# Predicted effects of substitutions in a nanobody against a DUF3347 domain-containing protein

The target is a DUF3347 domain-containing protein from Bacteroidota, and the binder is a nanobody, a single antibody domain. The site poses a mixed chemical problem. Flexible, greasy methionines and a phenylalanine sit beside asparagines that need hydrogen-bonding partners, and charged residues of both signs lie close by. A binder must cover the greasy part without burying polar groups unpaired or setting like charges against each other. All structures here are computed, and the changes in binding are a model's predictions, not laboratory observations.

Target sequence: MKTTIIIGILALVSCGVQAQHDHAQHSAATQEAAPTFKDAKLSTAYGDYLKLKDALVASKADAAKDAAAALQKSLTAVPNSKKTIEHATKIAATSDLSEQRKTFSQLSNEMKTLVTGSLSAGALYLEYCPMANNNQGAYWLSNEKQIKNPYFGDMMLRCGSVKETIQ

Starting nanobody sequence: EVQLVESGGGLVQPGGSLRLSCAASGRTFSIHVMGWFRQAPGKGRELVASINSAGGRTYYPDSVEGRFTISRDNAKRMVYLQMNSLRAEDTAVYYCAALSPTSDEDSFGYWGQGTQVTVSS

Computed backbone of the complex, before any changes:
């Protein structure tokens, strides 16, 4: 690839420099070691969060609505989850995919706070796309290093990078 | 793999229109998602339009939705950005870019040199 002289491109290059290796093709549907949580209630809520993420990756607004309602319920058993419940409720209250994705950015930031320091084994990943949320950038959590972007779905499925390993 | 050259920038009045072109060379143009980015002085680069490889799906952020239209002609290896109802805040260097898949993630890895658009009252 030719290097082009582009002023300011460094910010965009840092956001899209690496695509997650498609590790799923190498391990017959097996993911990296799944995270194990100290608290089973948080584990259940995180599972519901992942279903919501996957619905947004698939650009399925009705599935995302249903997944957010399930997440809302499982979060009631998780300490310090009030803000997270509010955002899950907002996603569950709409079928507008763009609004769901905007709120999902806020929800993901709060889920990161809940899961940090909460694992007893395994890992999960904080992933980021700087073009998401009207170019303000947005995070999400995943059990996989492979990028499957919930803000763009199949339009730019692998756009983003792993920013942190949470263990 | 892909070389990109933008053209069509210039000075335009507020409310006016401008059409940017991006000429691509290289064997793999037709398989890339293409995007237009812009960078205003002192600001970060932002995505203003993208289009999938076949041309049937597009994306725009709220700031340009309804005013900008991306299109492509794969036979001519061209990408276009039609910009209507231009505003002073649209003043920027505009870049054509191609999404470059890698083994880990996709990123916009191919960039043109940029073309200046100035909207002045």
């Amino acid at each position: 690839m030719k290097t082009t002289i582009i002023i300011g491109i460094l910010a965009l290059v840092s956001c899209g420099v690496q695509a997650q290796h498609d590790h799923a093709q190498h391990s017959a549907a097996t993911q990296e070691a799944a995270p194990t949580f100290k608290d089973a209630k948080l584990s259940t809520a995180y599972g519901d969060y992942l279903k919501l993420k996957d619905a947004l990756v698939a650009s399925k607004a009705d599935a995302a609505k249903d997944a957010a309602a399930a997440l809302q319920k499982s979060l009631t058993a998780v300490p310090n989850s009030k803000k997270t419940i509010e955002h899950a409720t907002k996603i569950a209250a709409t079928s507008d995919l763009s609004e769901q994705r905007k709120t999902f950015s806020q929800l993901s930031n709060e889920m990161k706070t809940l899961v940090t320091g909460s694992l007893s084994a395994g890992a999960l990943y904080l992933e980021y796309c700087p073009m998401a949320n009207n170019n303000q950038g947005a995070y999400w959590l995943s059990n996989e290093k492979q990028i499957k972007n919930p803000y763009f779905g199949d339009m730019m499925l692998r756009c983003g990078s792993v920013k942190e390993t949470i263990q | 793999e892909v070389q990109l050259v933008e053209s069509g920038g210039g000075l335009v009045q507020p409310g006016g229109s401008l059409r940017l072109s991006c000429a691509a060379s290289g064997r793999t143009f037709s398989i890339h998602v293409m995007g237009w980015f812009r960078q205003a002085p002192g600001k970060g680069r932002e995505l203003v339009a993208s289009i999938n490889s076949a041309g049937g799906r597009t994306y725009y952020p709220d700031s340009v939705e309804g005013r900008f239209t991306i299109s492509r002609d794969n036979a001519k290896r061209m990408v276009y950005l039609q910009m209507n109802s231009l505003r002073a805040e649209d003043t920027a260097v505009y870049y054509c870019a191609a999404l470059s898949p890698t083994s880990d993630e996709d990123s916009f890895g191919y960039w043109g040199q940029g073309t200046q658009v100035t909207v002045s009252s």

Residues are numbered sequentially along each chain, not by an antibody scheme. In the starting model, the binder's framework residues Phe37 and Leu47 cover target Met131, Glu46 lies against Asn135, and Asp62 hydrogen-bonds to Asn134. In the second binding loop (CDR2), Arg57 forms a salt bridge with target Asp154 and Tyr59 rests on Phe152. In the third loop (CDR3), Glu105 reaches Gln18 and Ala19, Asp106 meets Arg158, Ser107 touches Gly16, and Phe108 contacts Met131 and Met156. This design is the first reference. Each candidate is compared with the reference of the moment and replaces it only if predicted to be better.

1. The first candidate combines Asn52→Leu and Tyr59→Ile in CDR2 with Glu105→Tyr in CDR3. It is a much poorer predicted binder, so the reference stays. Before the change, Asn52 only grazes target Met155, Tyr59 lies on Phe152, and the Glu105 side chain hydrogen-bonds to the backbone of Gln18 and Ala19. Afterwards the model finds no arrangement it trusts, so no new contacts can be read. Losing an amide, an aromatic ring and a negative charge together may be the cause, but the three effects cannot be separated.

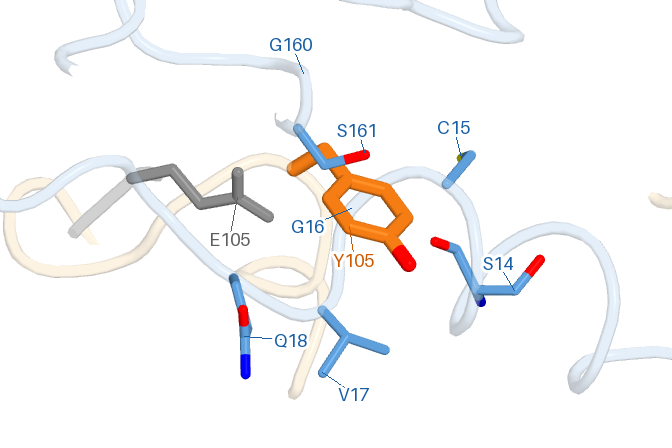
Close-up of Glu105→Tyr, laid onto the earlier design's pose, with the old side chain gray, the new one orange and target residues including Gln18 and Ser161 blue. Each close-up shows one of several predicted models, with close polar atoms joined by dashes; the text follows the consensus of the predictions, so the two can differ.

2. Ser103→Arg, in CDR3, is predicted to diminish binding, and the reference is kept. Ser103 has no lasting contact with the target; Arg103 gains a hydrogen bond from its backbone to target Arg158. The binder also moves, bringing Asn52 against Met155 and Asp62 into a salt bridge with Lys102. These gains do not rescue the prediction, perhaps because the new positive charge sits near the positive Arg158.

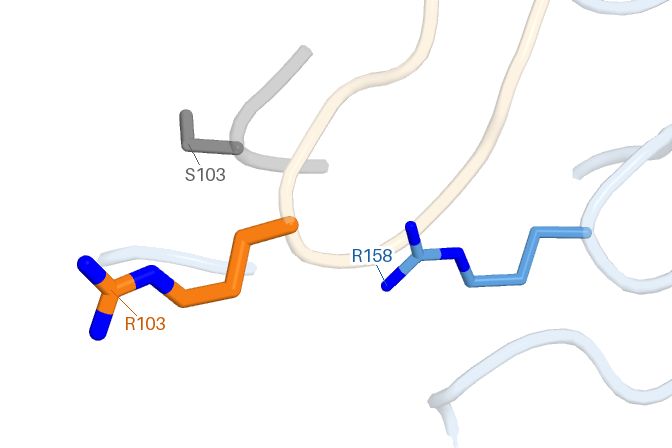
Close-up of Ser103→Arg near target Arg158, with the old binder laid onto the new pose.

3. Arg57→Lys, in CDR2, is predicted to be neutral, and the reference does not change. Arg57 holds target Asp154 in a salt bridge, whereas Lys57 makes only slight contact with Met155 as the binder resettles. Lysine keeps the positive charge, which may be why losing the direct pairing costs so little in the model.

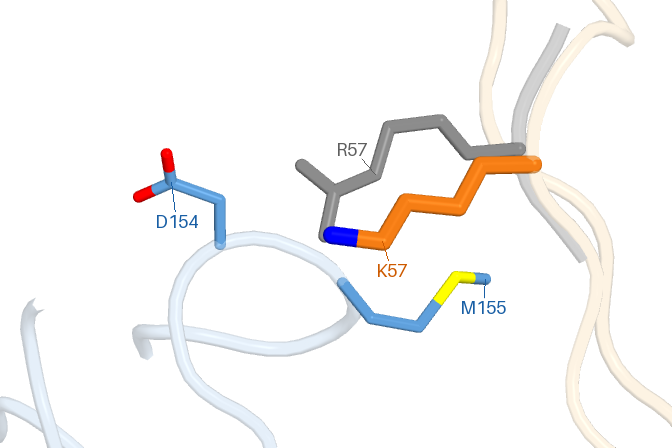
Close-up of Arg57→Lys, with target Asp154 and Met155.

4. With Glu105→Asp, in CDR3, the candidate is about as likely to bind as the reference, by the model, and is not carried forward. The shorter Asp105 loses the hydrogen bonds that Glu105 made to the backbone of target Gln18 and Ala19, and it finds no lasting replacement. The binder shifts, and Asn52 now lies against Met155. Both side chains are acidic, so the retained negative charge may help to explain the small effect.

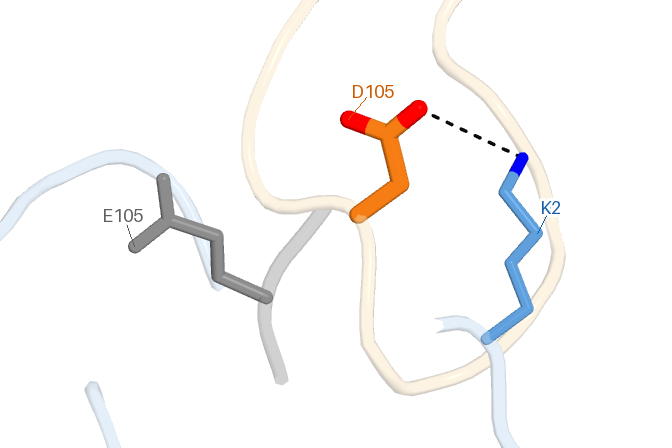
Close-up of Glu105→Asp near target Lys2, with the old binder laid onto the new pose.

5. Asn52→Gln and Arg57→Ala, both in CDR2, are made together. The pair is predicted to be strongly deleterious, and the reference stands. Asn52 has slight contact with target Met155, and Arg57 pairs with Asp154. The model gives no dependable placement for the new candidate, so their replacements cannot be assigned contacts. Alanine removes the positive charge that lysine kept, a plausible part of the loss, though the longer Gln52 may contribute too.

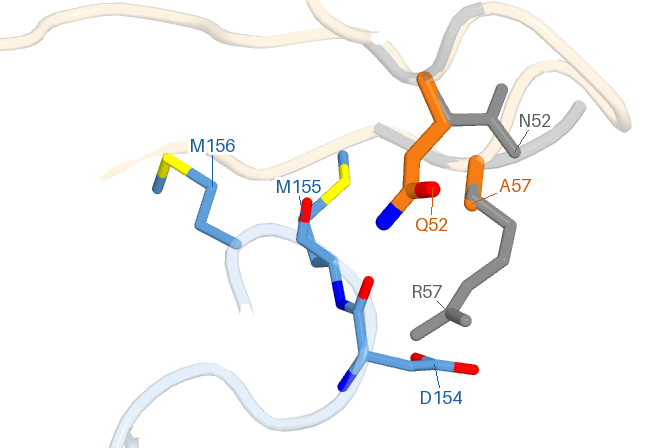
Close-up of Asn52→Gln and Arg57→Ala, laid onto the earlier design's pose, with target Asp154, Met155 and Met156.

6. Asp106→Ser and Gly109→Asp, both in CDR3, come next. Together they give a better predicted binder, and both are carried forward in a new reference. Asp106 rested against target Arg158; Ser106 still does, and its backbone now hydrogen-bonds with the backbone of Arg158 and Gly160. Position 109 has no lasting target contact before or after. The binder shifts, placing Val33 on Met156, Asn52 on Met155, and the Asp104 backbone in a hydrogen bond with that of Ile147. The small serine may let the loop sit closer, but the share owed to Asp109 is unknown.

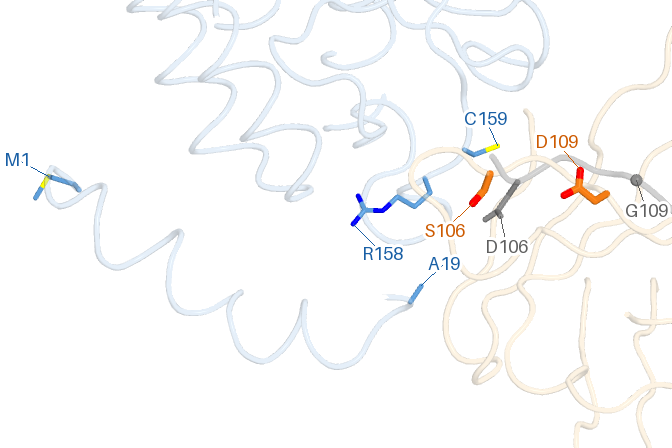
Close-up of Asp106→Ser and Gly109→Asp, with target residues including Arg158 and Cys159.

7. His32→Tyr, in the first binding loop (CDR1), yields a poorer predicted binder, leaving the reference in place. Neither side chain has a lasting contact with the target, so any effect is indirect. As the binder moves, Leu47 gains Phe152 and Met156, and Arg57 gains Met155. In exchange, Val33 leaves Met156, Asp104 loses its hydrogen bond with Ile147, and Glu105 leaves Ile147. The bulkier tyrosine may disturb how the neighboring loops sit.

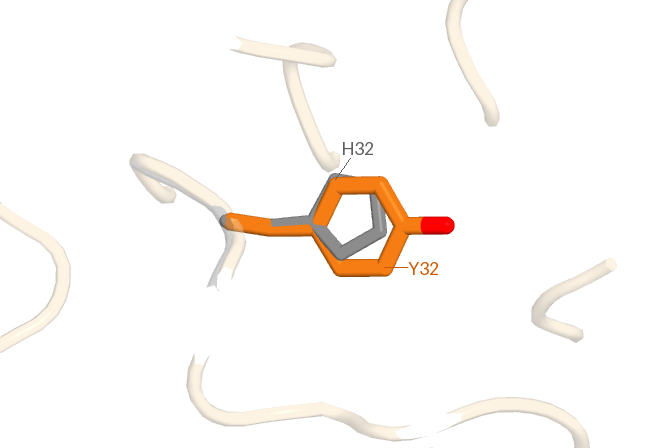
Close-up of His32→Tyr, with the old binder laid onto the new pose; no target residue is close enough to be drawn.

8. Thr102→Ser, in CDR3, is predicted to be beneficial, and Ser102 joins the reference. Thr102 has no lasting target contact, and Ser102 only brushes Arg158. Meanwhile the salt bridge between Arg57 and target Asp154 disappears from the model. These contacts do not explain the gain; serine's smaller size may simply suit a tight loop.

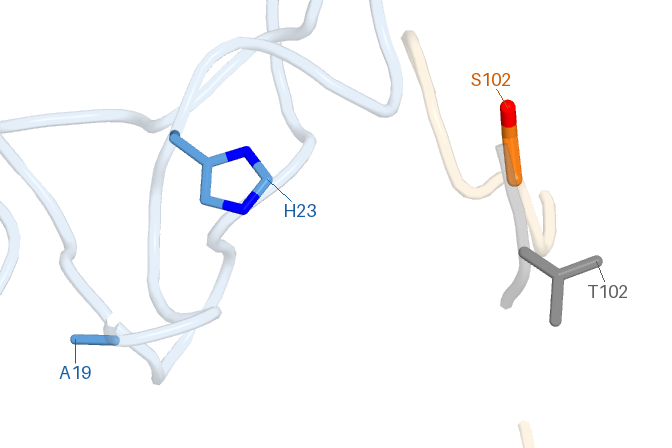
Close-up of Thr102→Ser, with target Ala19 and His23.

9. Ser103→Gly and Phe108→Gln, both in CDR3, are tried together. By the model, this candidate is far less likely to bind, and the reference is retained. The Ser103 backbone had hydrogen-bonded to target Gln146 and Arg158, while Gly103 only skims Leu157 and Arg158. Phe108 had covered Met131 and Met156; Gln108 has no lasting contact. Arg57 regains its salt bridge with Asp154, but Val33, Asp104 and Glu105 lose their contacts with Met156 and Ile147. Glycine's flexibility may make the loop harder to hold in place, though the pair does not show which substitution matters more.

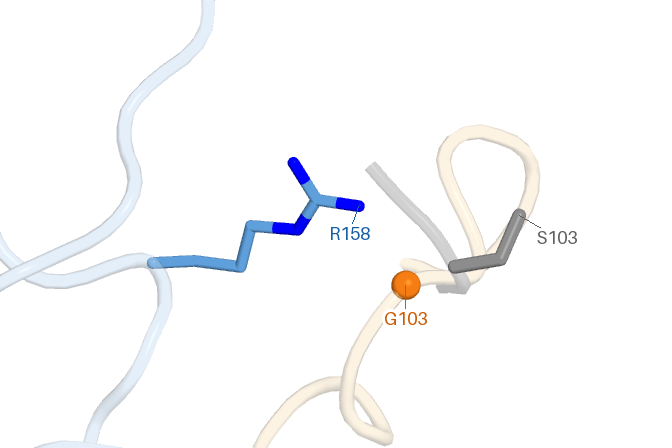
Close-up of Ser103→Gly near target Arg158, with the old binder laid onto the new pose.

10. Glu105→Gly, in CDR3, is predicted to diminish binding greatly, and the reference remains. In this reference, Glu105 touches target Ile147 and Ser161, and its side chain hydrogen-bonds to the backbone of Val162. Gly105 keeps only a hydrogen bond between its backbone and that of Gly160. Leu47 gains Met156 and Arg57 regains Asp154, yet Val33 leaves Met156 and Ser103 loses its hydrogen bonds to Gln146 and Arg158. Unlike aspartate, glycine has no negative charge, which may account for the contrast.

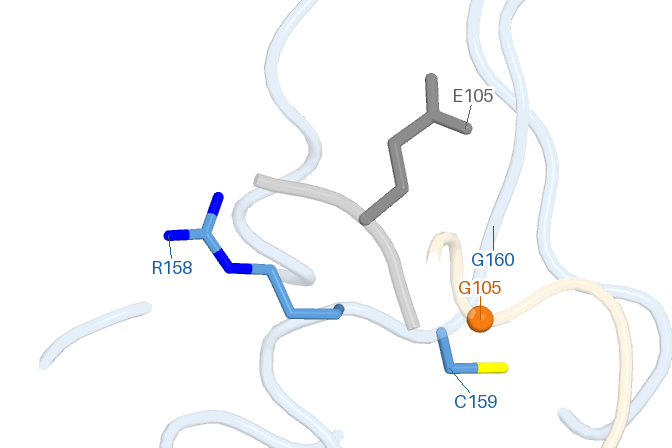
Close-up of Glu105→Gly, with target Arg158, Cys159 and Gly160 and the old binder laid onto the new pose.

11. Asp104→Thr, in CDR3, makes a much poorer predicted binder and is not adopted. The hydrogen bond between the backbones of Asp104 and target Ile147 is lost, and Thr104 has only faint contact with Gln146 and Ile147. The binder shifts, and Ser103 gives up its hydrogen bond to Arg158. Threonine also removes a negative charge from a loop facing the positive Arg158, which may add to the cost.

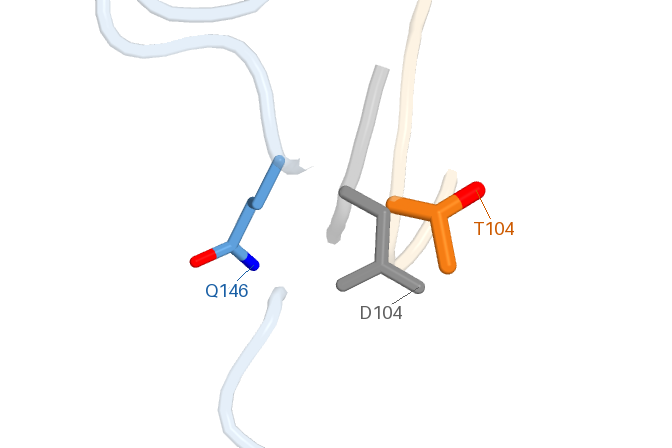
Close-up of Asp104→Thr near target Gln146, with the old binder laid onto the new pose.

12. Ser106→Asn, in CDR3, is predicted to be strongly deleterious, so Ser106 stays in the reference. Ser106 hydrogen-bonds to target Arg158 through both backbone and side chain, and its backbone also pairs with Gly160. Asn106 instead lies against Ile147. The movement also costs Val33 its contact with Met156, and Asp104 and Glu105 theirs with Ile147. Asparagine is polar too, so its larger size is the likelier difficulty.

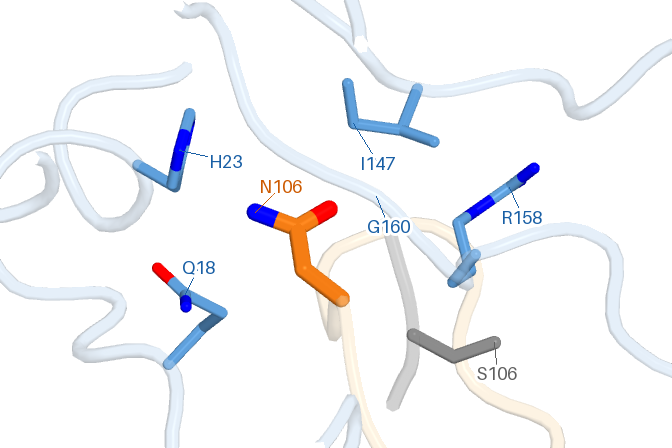
Close-up of Ser106→Asn, with target residues including Ile147, Arg158 and Gly160 and the old binder laid onto the new pose.

13. Ser102→Tyr, in CDR3, leaves the candidate far less likely to bind, by the model, and the reference is unchanged. The slight contact between Ser102 and target Arg158 goes, and Tyr102 finds no lasting one. Leu47 gains Phe152, but Val33 loses Met156 and Ser103 loses its hydrogen bonds to Gln146 and Arg158. A large aromatic ring may be too bulky for this position.

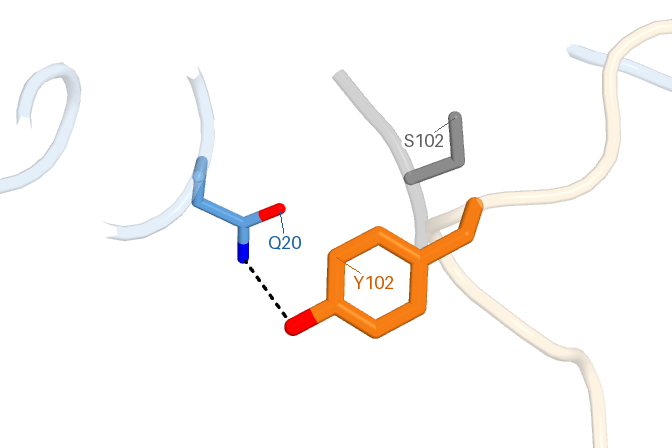
Close-up of Ser102→Tyr near target Gln20, with the old binder laid onto the new pose.

14. This candidate joins Val33→Ala in CDR1 to Ser103→Gly and Asp104→Thr in CDR3. It is predicted to bind much more poorly, and none of the three is kept. In the reference, Val33 covers target Met156, the Ser103 backbone hydrogen-bonds to Gln146 and Arg158, and that of Asp104 pairs with Ile147. No reliable arrangement emerges for the candidate. Asp104→Thr was already costly alone, so it may well contribute, but the other shares remain unknown.

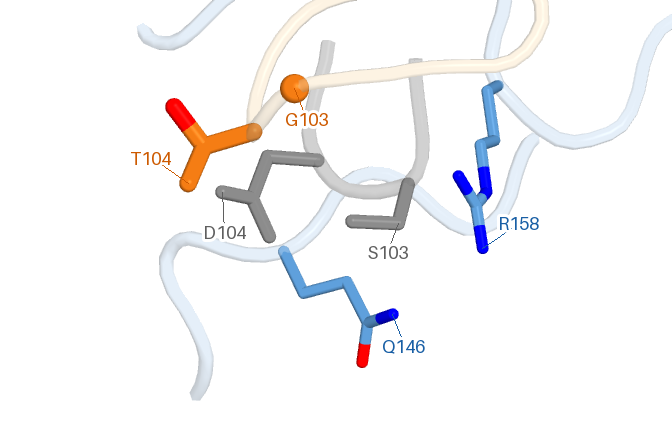
Close-up of Ser103→Gly and Asp104→Thr, with target Gln146 and Arg158.

15. Asp104→Thr and Phe108→Gln, both in CDR3, are combined here. The result is a much poorer predicted binder, and the reference holds. The binder adopts a different placement, in which neither Thr104 nor Gln108 has a lasting target contact. Gone are the Asp104 hydrogen bond with Ile147 and the Phe108 contacts with Met131 and Met156. Loss of the aspartate's charge may again matter; what Gln108 adds is unclear.

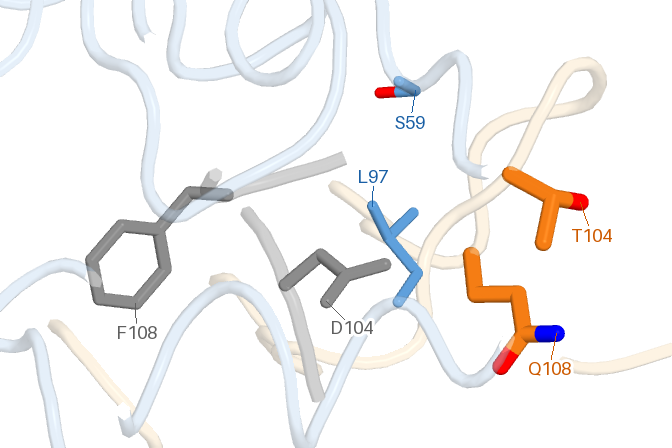
Close-up of Asp104→Thr and Phe108→Gln, with target Ser59 and Leu97 and the old binder laid onto the new pose.

16. Ile31→Thr and Val33→Ala in CDR1 are paired with Phe108→Gln in CDR3. Together they are predicted to boost binding, and all three enter the reference. Position 31 has no lasting target contact before or after. Ala33 moves from Met156 to Met155, and Gln108 gives up Met131 and Met156 for a light touch on Arg158. Leu47 now covers Phe152 and Met156, while Asn52 trades Met155 for a hydrogen bond to Asp154. Hydrogen bonds from Ser103 to Arg158 and from Asp104 to Ile147 are lost. Smaller or more polar side chains may let the framework settle onto the greasy patch, but no single substitution can be credited.

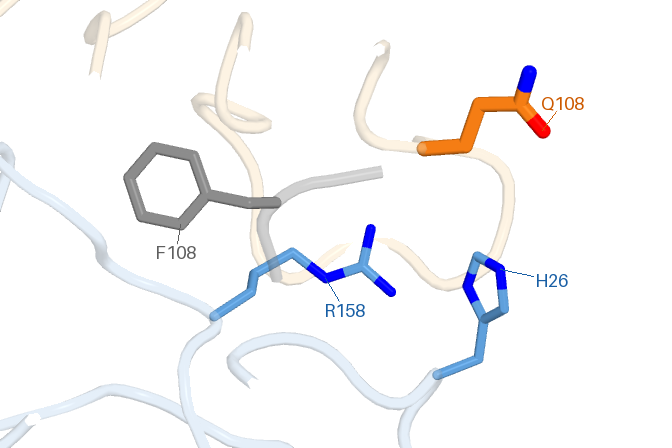
Close-up of Phe108→Gln, with target His26 and Arg158 and the old binder laid onto the new pose.

This last reference is the overall best, and it is a much better predicted binder than the starting design. It carries Ile31→Thr, Val33→Ala, Thr102→Ser, Asp106→Ser, Phe108→Gln and Gly109→Asp.

Final nanobody sequence: EVQLVESGGGLVQPGGSLRLSCAASGRTFSTHAMGWFRQAPGKGRELVASINSAGGRTYYPDSVEGRFTISRDNAKRMVYLQMNSLRAEDTAVYYCAALSPSSDESSQDYWGQGTQVTVSS

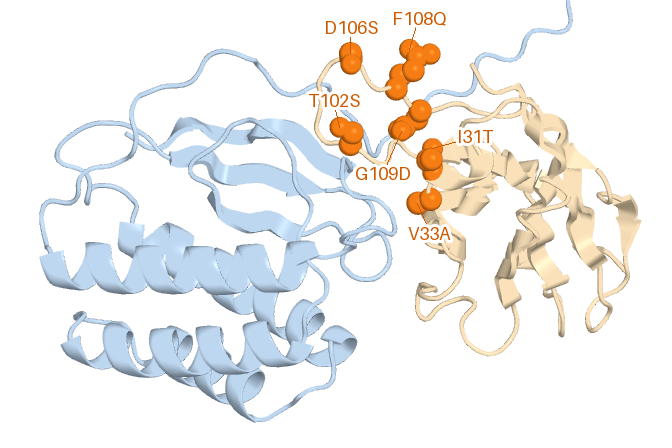
The whole final complex, with the target pale blue, the binder pale orange, and the side chains at positions 31, 33, 102, 106, 108 and 109, which differ from the start, as orange spheres.

## What this target wants from a binder

The predictions favor a greasy center with polar and charged edges. In the final model, binder Phe37 and Leu47 cover target Met131 and Met156, Leu47 and Tyr59 reach Phe152, and Leu99 adds to the cover on Met156. Asp62 hydrogen-bonds to Asn134, and Glu46 lies against Asn135. Apart from Tyr59, replaced once in a poor combination, these residues were never varied, so their importance is inferred from contacts alone.

In CDR2, a positive charge at position 57 suits target Asp154: lysine is tolerated, while alanine appeared only in a poor pair. Asn52 also hydrogen-bonds to Asp154 in the final model. Leucine and glutamine there both came in poor combinations, so keeping asparagine is prudent rather than proven.

In CDR3, the predictions favor small serines at 102 and 106, where tyrosine and asparagine respectively were costly. Ser103 is best left alone: arginine was unfavorable, and glycine appeared only in poor combinations. Much of this loop works through its backbone, with residues 102, 104 and 107 hydrogen-bonding to Arg158 and 103 to Gln146. Asp104 should stay, since threonine was harmful even alone. Position 105 seems to want an acidic side chain, because aspartate was neutral and glycine harmful, although Glu105 has no listed contact in the final model.

Some lessons depend on context. Gln108 belongs to the best design but also to poor combinations, as does Ala33, so neither is a safe change by itself. Thr31 and Asp109 were never tested alone. His32 is better kept than changed to tyrosine. Above all, the predictions advise against bulk in the tight parts of CDR3, loss of its acidic residues, and added positive charge beside Arg158.